# Reading an Arginine-Centred Interface: A Nanobody on an IS200-like Transposase

R166 dominates this site. It is an arginine on a helix of the target: long, positively charged, and able to form salt bridges, hydrogen bonds and packing contacts all at once. The target is the Transposase IS200-like domain-containing protein from Coriobacteriia, and the sequence used may be one domain of it. Enzymes of this family help mobile DNA elements move. The structures and the outcomes described here all came from computation; none was measured in a laboratory.

Target sequence: MPRKPRSKSPTGYFHVTLRGNGGQLLFDDAEDRIALLQILDAILPKHNIELIAWCLMGNHIHLLIDDPDDRKSDAMHAIAVSYAGRYNARTGHIGHVFQERFWDSPIKSEEYLLEAIRYIHLNPQKAGLAAYHEYPWSSHREYLMSARSRPHVTGSVVDILFPTPRSYLQLMESAPSLPYRPSATAKVREEDLCEFGTAIVQSVAGCAPTELKSISKALRNEAILALRKEGLTIKQVQLLTGLGTWIIKNAA

The binder is a nanobody, a single antibody domain that reaches its target mainly through three loops, CDR1 to CDR3. Its residues are numbered sequentially along the chain shown.

Starting binder sequence: EVQLLESGGGLVQPGGSLRLSCAASGRISSFILMAWFRQAPGKERELVSEITSYGTTAYADSVKGRFTISRDNSKNTLYLQMNSLKPEDTAVYYCNAFRYGGPGYAEYWGQGTLVTVSS

Backbone model:
């Protein structure tokens, strides 16, 4: 019996984000990025964690993991300490490289697992760094390799999700079918607000967000509650829907 | 501009073998996925086999163990070795390729080559 059951994730999968302290850049060059990947390769298996997907942004890292033993806190700490030690020794930097807390989002279902993979691999493109397939510091290319040939991805679920390389490419070229955000505590970014919120309102009420004022009070309020449950602030809901704050606050 | 040209189709008896070729015109150094599809009369086009630029292959269950996909990047040519052919393998076989081309990808199709398996 596991010492610490995984009550927060019915799938055992988590989307984890490690951020630079004060938003600082984590990597000076390719050698720093390679060092981080080598640290992942060494530490994750020691904690019985499988890596499903990854992306190394300039000031943060996305990881999608299978953590059956609830060891991610210990693993992320070990990764952060090991990388910071190497970075600081090389550069003379003093202090923390990463924020003390990492962010995690439990994956609710296999459908949300697919959306997390898309999100992670598209992240450099959404940030304006490169087309997702041109960015060298993500697991995108590993999804076109056999499991044996993957340098960092170890999660066997990848082959279950994508029995053919074409099935993976079809995911990457398709529109999201579900709203996805990596953490309930992270603010929805302004550039994502319309798409994310529209998907929620369409799913719940079958209409555009600006049409909520014209439908039944019960269905309008259900959509507002869904938006709030997914982490939109009252101001974000107001911006998206045009509804008054009184209506939004009193939807319950 | 890329054109895909299949060859090697023809009439063969059950149990026989054929090798299909798909030659690409122009520069194709970056095809990330190439495939063979087939379409029998009155049926929908179906995937037969595919191969990534990393050499990873996949096969339809109906052809596993009988068909082998391969690519020769130096010749810009995709192959399908078809052994132990059955009448059910009778179809027009199409070459398919994906290449990244700007913000997304570009998909290319050949015109097809007919394979008939009949005594």
């Amino acid at each position: 019996m596991p010492r610490k059951p995984r009550s927060k994730s019915p799938t055992g999968y988590f989307h984890v984000t490690l951020r630079g302290n004060g938003g600082q850049l984590l990597f000076d060059d390719a050698e720093d990025r390679i060092a981080l990947l080598q640290i992942l390769d060494a530490i994750l298996p020691k904690h019985n964690i499988e890596l499903i997907a990854w992306c190394l942004m300039g000031n943060h890292i996305h990881l999608l993991i299978d953590d059956p033993d609830d060891r991610k806190s210990d693993a992320m700490h070990a990764i952060a300490v090991s990388y910071a030690g190497r970075y600081n020794a090389r550069t003379g930097h003093i202090g923390h490289v990463f924020q003390e807390r990492f962010w995690d989002s439990p994956i609710k279902s296999e459908e949300y697992l697919l959306e997390a993979i898309r999100y992670i691999h598209l992240n450099p493109q959404k940030a304006g760094l490169a087309a997702y397939h041109e960015y060298p510091w993500s697991s995108h290319r590993e999804y076109l390799m056999s499991a044996r040939s993957r340098p960092h991805v170890t999660g066997s679920v990848v082959d279950i999700l994508f029995p053919t390389p074409r099935s993976y490419l079809q995911l990457m070229e398709s529109a999201p079918s579900l709203p996805y955000r990596p953490s309930a505590t992270a603010k929805v970014r302004e550039e994502d607000l319309c798409e994310f919120g529209t998907a929620i309102v369409q799913s719940v009420a079958g209409c555009a967000p600006t049409e909520l004022k014209s439908i039944s009070k019960a269905l309008r309020n259900e959509a507002i509650l869904a938006l709030r449950k997914e982490g939109l602030t009252i101001k974000q809901v107001q911006l998206l829907t045009g509804l008054g704050t009184w209506i939004i606050k009193n939807a319950a | 501009e890329v054109q895909l040209l299949e060859s090697g189709g023809g009439l063969v008896q059950p149990g026989g073998s054929l090798r299909l070729s798909c030659a690409a015109s122009g520069r194709i150094s970056s095809f990330i996925l190439m495939a063979w599809f087939r379409q029998a009369p009155g049926k929908e086009r179906e995937l037969v086999s595919e191969i990534t630029s990393y050499g990873t292959t996949a096969y339809a269950d109906s052809v596993k163990g009988r068909f082998t996909i391969s690519r020769d990047n130096s010749k810009n040519t995709l192959y399908l070795q078809m052994n132990s052919l059955k009448p059910e393998d009778t179809a027009v076989y199409y070459c398919n390729a994906f290449r990244y081309g700007g913000p997304g990808y570009a998909e290319y199709w050949g015109q097809g080559t007919l394979v008939t398996v009949s005594s």

In the starting model, binder E50 formed a salt bridge with target R166, and its side chain also hydrogen-bonded to that residue's backbone. Binder N96 hydrogen-bonded to R166, while L33, F37 and F98 packed against it. Around this centre lay a target loop at L144 to S146, met by CDR2, and helical residues including H133, H140, L169 and E173, met by CDR1 and CDR3. Each trial below was compared with the incumbent, the best design so far.

## Trial 1: Y54W

This replacement in CDR2 exchanged one aromatic residue for a larger one, and the modelled interface deteriorated. The incumbent's Y54 packed on target R141, L144 and M145. With W54 the model did not settle on a dependable placement, so no new contacts can be read. A plausible inference is that the bulkier double ring fitted less well where tyrosine had sat. The incumbent kept Y54.

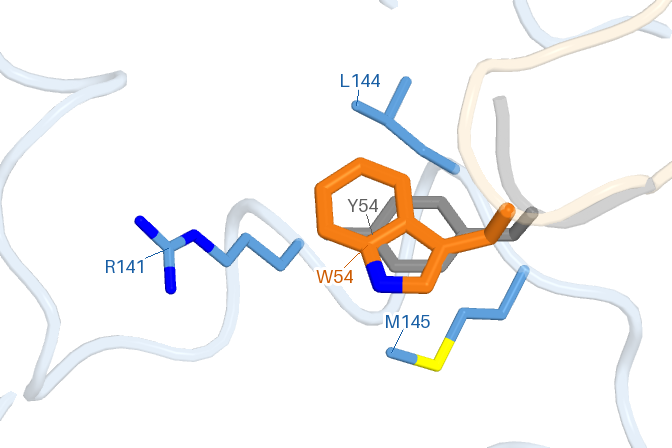
Y54W with target residues R141, L144 and M145; the old side chain is gray, the new one orange and the target blue. Here and below, any dashes link polar atoms that lie close in one sampled model; the description keeps to bonds found in a majority of the models.

## Trial 2: A35D

At the end of CDR1, a small neutral residue gave way to an acidic one. The predicted effect was negative. A35 had made only slight contact with target R166, and the placement of D35 was too uncertain to interpret. An acid near an arginine can look attractive on paper, but opposite charge was evidently not enough here. Perhaps the position suits a smaller, uncharged side chain. A35 stayed.

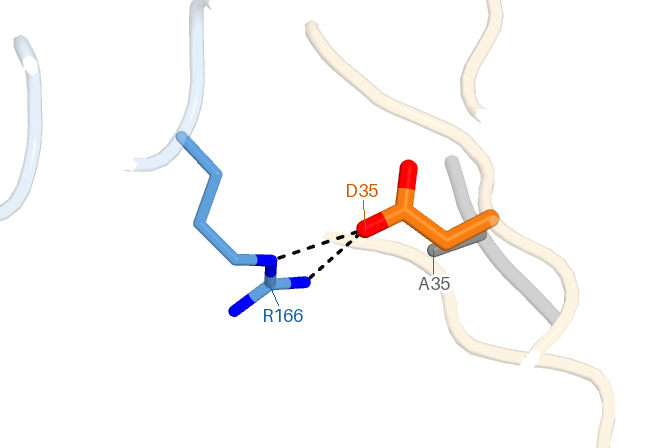
A35D, shown with target residue R166.

## Trial 3: S53F

Here a small polar residue of CDR2 became a large aromatic one, and the modelled interface deteriorated. S53 had no lasting contact with the target, and the model gave no reliable position for F53. The contacts therefore do not explain the result. The incumbent was unchanged.

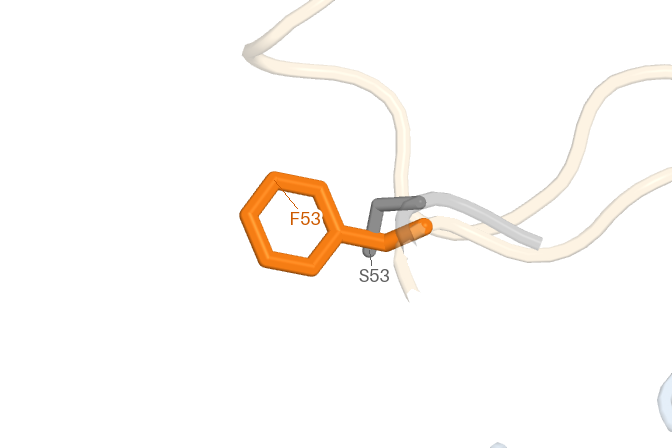
S53F, with the variant laid onto the earlier design's pose; no target residue is close enough to be drawn.

## Trial 4: N96R

This CDR3 replacement put a positive charge where a neutral amide had been. The predicted effect was strongly negative. N96 had hydrogen-bonded to target R166; R96 could not be placed with any confidence. The likely reason is charge: two arginines repel each other, whereas asparagine can hydrogen-bond to an arginine without that penalty. N96 remained in the incumbent.

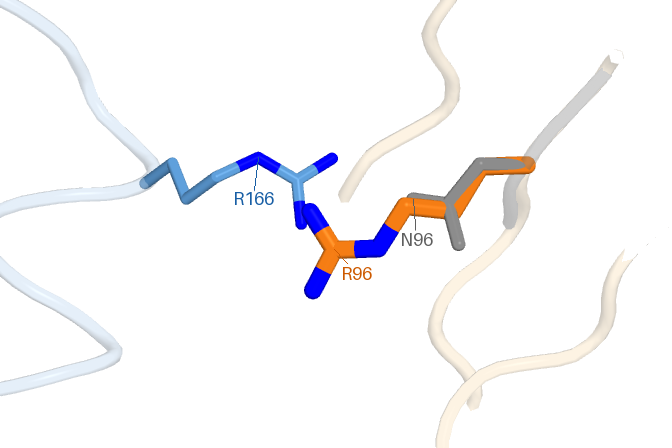
N96R, with the variant laid onto the earlier design's pose, beside target residue R166.

## Trial 5: I32V

In CDR1, one aliphatic residue replaced another that was slightly larger. The modelled interface improved, and V32 entered the incumbent. Yet the contacts seemed to point the other way: I32 had packed on target L169, while V32 only grazed L169 and L144. The gain is not explained by what the residue touched.

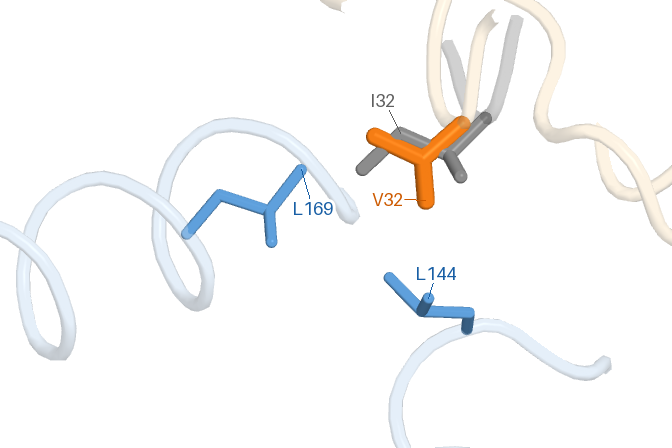
I32V, shown with target residues L144 and L169.

## Trial 6: Y105I

This replacement traded an aromatic residue of CDR3 for a branched aliphatic one. Its predicted effect was positive, and I105 was carried forward. Y105 had packed on target E173. I105 packed on both E173 and L169, and its backbone hydrogen-bonded to E173. One inference is that a greasy side chain suits the neighbouring leucine. The backbone bond is not a property of the isoleucine side chain itself.

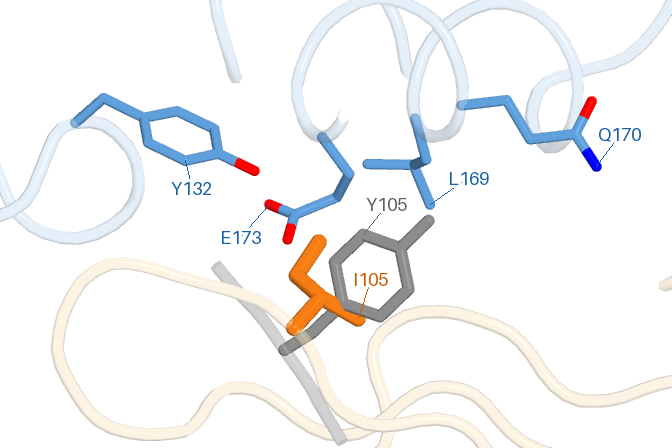
Y105I, shown with target residues Y132, L169, Q170 and E173.

## Trial 7: P103Y

Still in CDR3, a compact proline was exchanged for a large aromatic residue. The modelled interface improved again, and the incumbent took on Y103. P103 had lightly met target Q125, A131, Y132 and H133. Y103 instead packed firmly on Q125 and A131. The added size of tyrosine probably let it cover more of this surface.

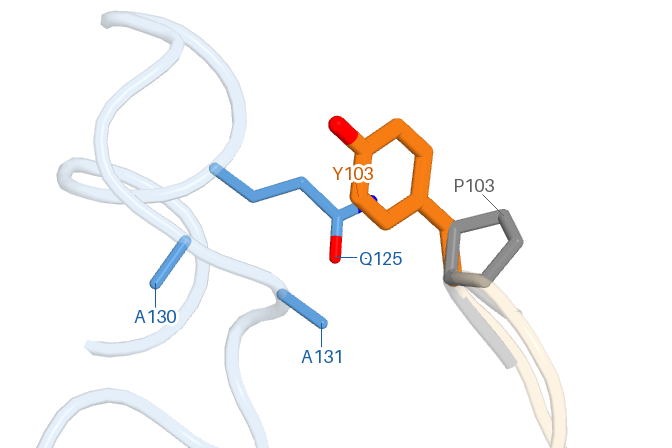
P103Y, shown with target residues Q125, A130 and A131.

## Trial 8: G104Y

The neighbouring glycine received the same kind of large aromatic side chain, but this time the predicted effect was negative. G104 had brushed against target H133 and E173, and Y104 did no more than that. The extra bulk bought no firmer contact, though this alone does not show why the design fell behind. G104 was retained.

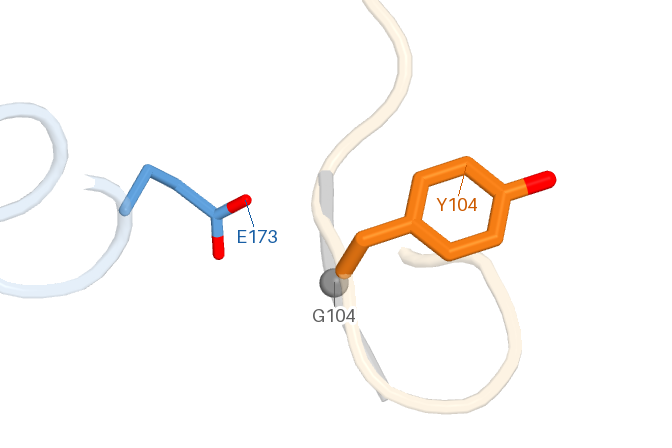
G104Y, shown with target residue E173.

## Trial 9: F31I

In CDR1, an aromatic residue became an aliphatic one. The modelled interface improved, and I31 joined the incumbent. Neither F31 nor I31 held a lasting contact with the target, so the interface offers no direct explanation. Any benefit may have been indirect.

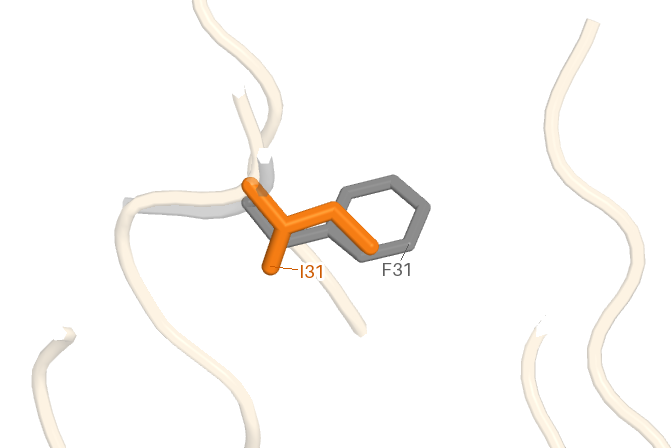
F31I; no target residue is close enough to be drawn.

## Trial 10: S53M

Position 53 in CDR2 was revisited, now with a flexible, greasy side chain. The predicted effect was neutral, and the incumbent kept S53. Like the serine, M53 found no lasting partner on the target. Elsewhere, binder V32 packed more firmly on target L169, but the overall prediction hardly moved.

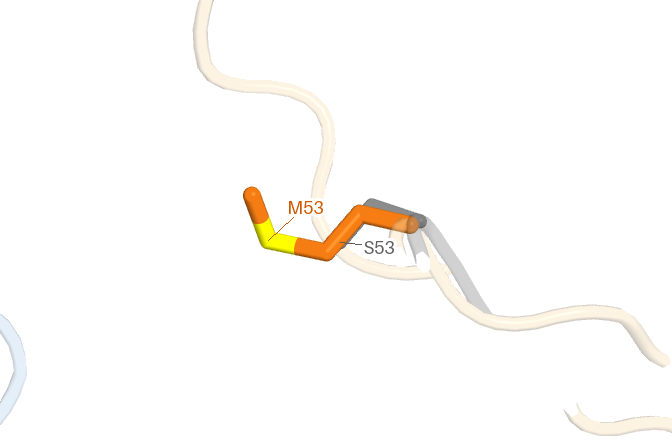
S53M; no target residue is close enough to be drawn.

## Trial 11: Y100Q

This CDR3 replacement removed an aromatic ring and left a polar amide. The modelled interface deteriorated sharply. Y100 had packed on target H133 and hydrogen-bonded to H140. Q100 still packed on H133, but its hydrogen bond went to Y132 instead. Binder Y54 gained a hydrogen bond to R141, while A58 lost its packing on T164. A reasonable inference is that glutamine, without a ring, could not replace tyrosine's broad surface. Y100 stayed.

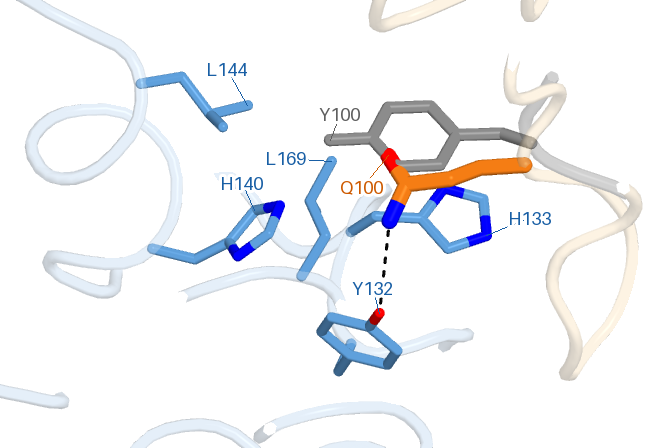
Y100Q, shown with target residues Y132, H133, H140, L144 and L169.

## Trial 12: A35W

Position 35 in CDR1 was tested again, with a very large aromatic residue in place of alanine. The predicted effect was strongly negative. The alanine's light touch on target R166 gave way to a model with no trustworthy placement. Size is the likeliest problem, since both side chains tried here were larger than alanine. The incumbent held on to A35.

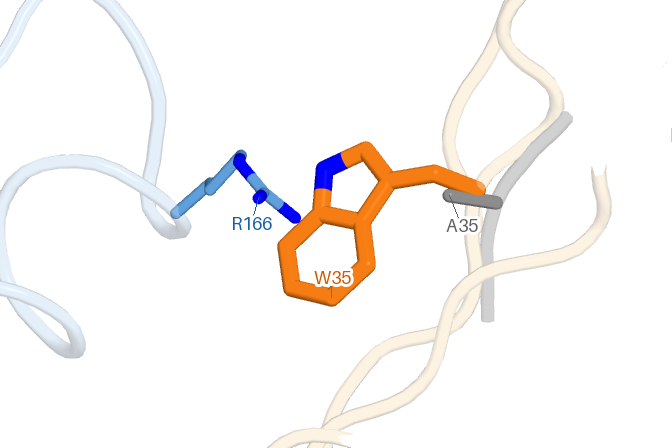
A35W, shown with target residue R166.

## Trial 13: E50Y

This replacement took the acidic residue out of CDR2 and put in a neutral aromatic one. The modelled interface deteriorated sharply. E50 had packed on target R166, paired with its charge, and hydrogen-bonded to its backbone. Y50 had no dependable placement. Tyrosine carries no negative charge with which to form that salt bridge, which probably accounts for much of the loss. E50 was kept.

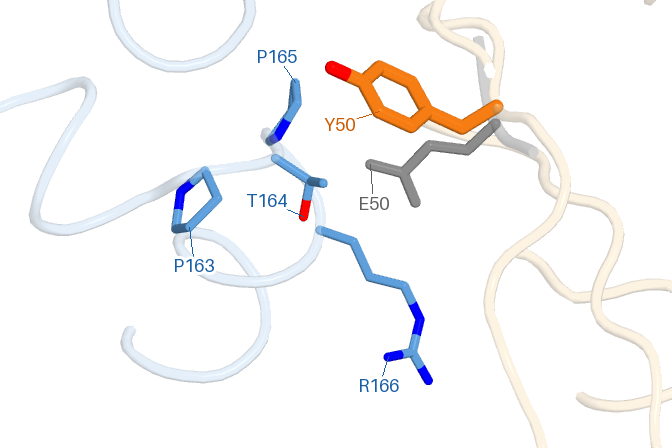
E50Y, shown with target residues P163, T164, P165 and R166.

## Trial 14: T52I

In CDR2, a residue with a hydroxyl group was replaced by a purely aliphatic one. The predicted effect was strongly negative, and T52 stayed. T52 had packed on target P165 while its side chain hydrogen-bonded to the backbone of L144. I52 packed on both residues but lost the hydrogen bond, which an aliphatic side chain cannot make.

The changes spread. E50 lost its hydrogen bond to the R166 backbone, T56 lost its own to the L144 backbone, and Y54 no longer packed on M145. New contacts from L33 to P165, F98 to Q170 and the Y103 backbone to Q125 did not compensate.

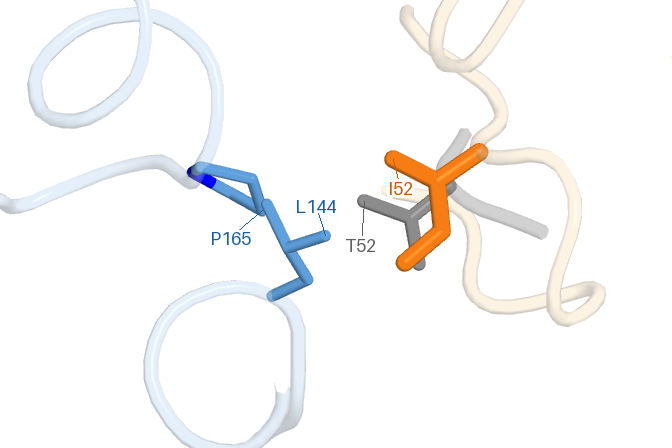
T52I, shown with target residues L144 and P165.

## The final design

The best design was the incumbent from Trial 9, which combined I32V, Y105I, P103Y and F31I. Its predicted improvement over the start was large.

Final binder sequence: EVQLLESGGGLVQPGGSLRLSCAASGRISSIVLMAWFRQAPGKERELVSEITSYGTTAYADSVKGRFTISRDNSKNTLYLQMNSLKPEDTAVYYCNAFRYGGYGIAEYWGQGTLVTVSS

In its confidently modelled interface, E50 and E107 both formed salt bridges with target R166, and F98 packed on L169 as well as R166. The backbone of G102 hydrogen-bonded to H133. These additional contacts cannot be credited to any single replacement.

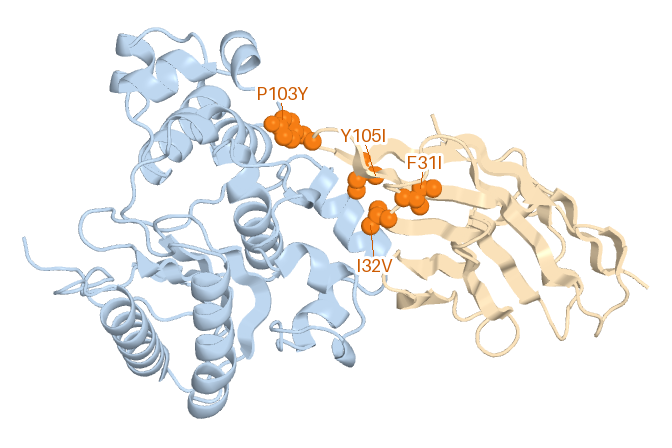
The whole final complex, with the target pale blue, the binder pale orange, and the side chains that differ from the start shown as orange spheres.

## What this target wants from a binder

The predictions favor building around R166. They support an acid at position 50 and a neutral hydrogen-bonding residue at 96, where a positive charge fared badly. Position 35, close by, appears to want something small.

Along the L144 to S146 loop, a side chain that can hydrogen-bond is favored at 52, and tyrosine over tryptophan at 54. T56 also bonds to this loop's backbone, but it was never varied.

In CDR3, the predictions favor tyrosine at 100 against H133 and H140, tyrosine at 103 over Q125 and A131, and an aliphatic residue at 105 beside L169. Glycine was preferred to tyrosine at 104, so added bulk is not helpful everywhere.

Some lessons remain open. Valine at 32 and isoleucine at 31 were favored without a contact to explain them. Position 53 tolerated methionine but not phenylalanine, and touched nothing in either the serine or the methionine model. Good contacts are a useful guide to this site, but not a complete one.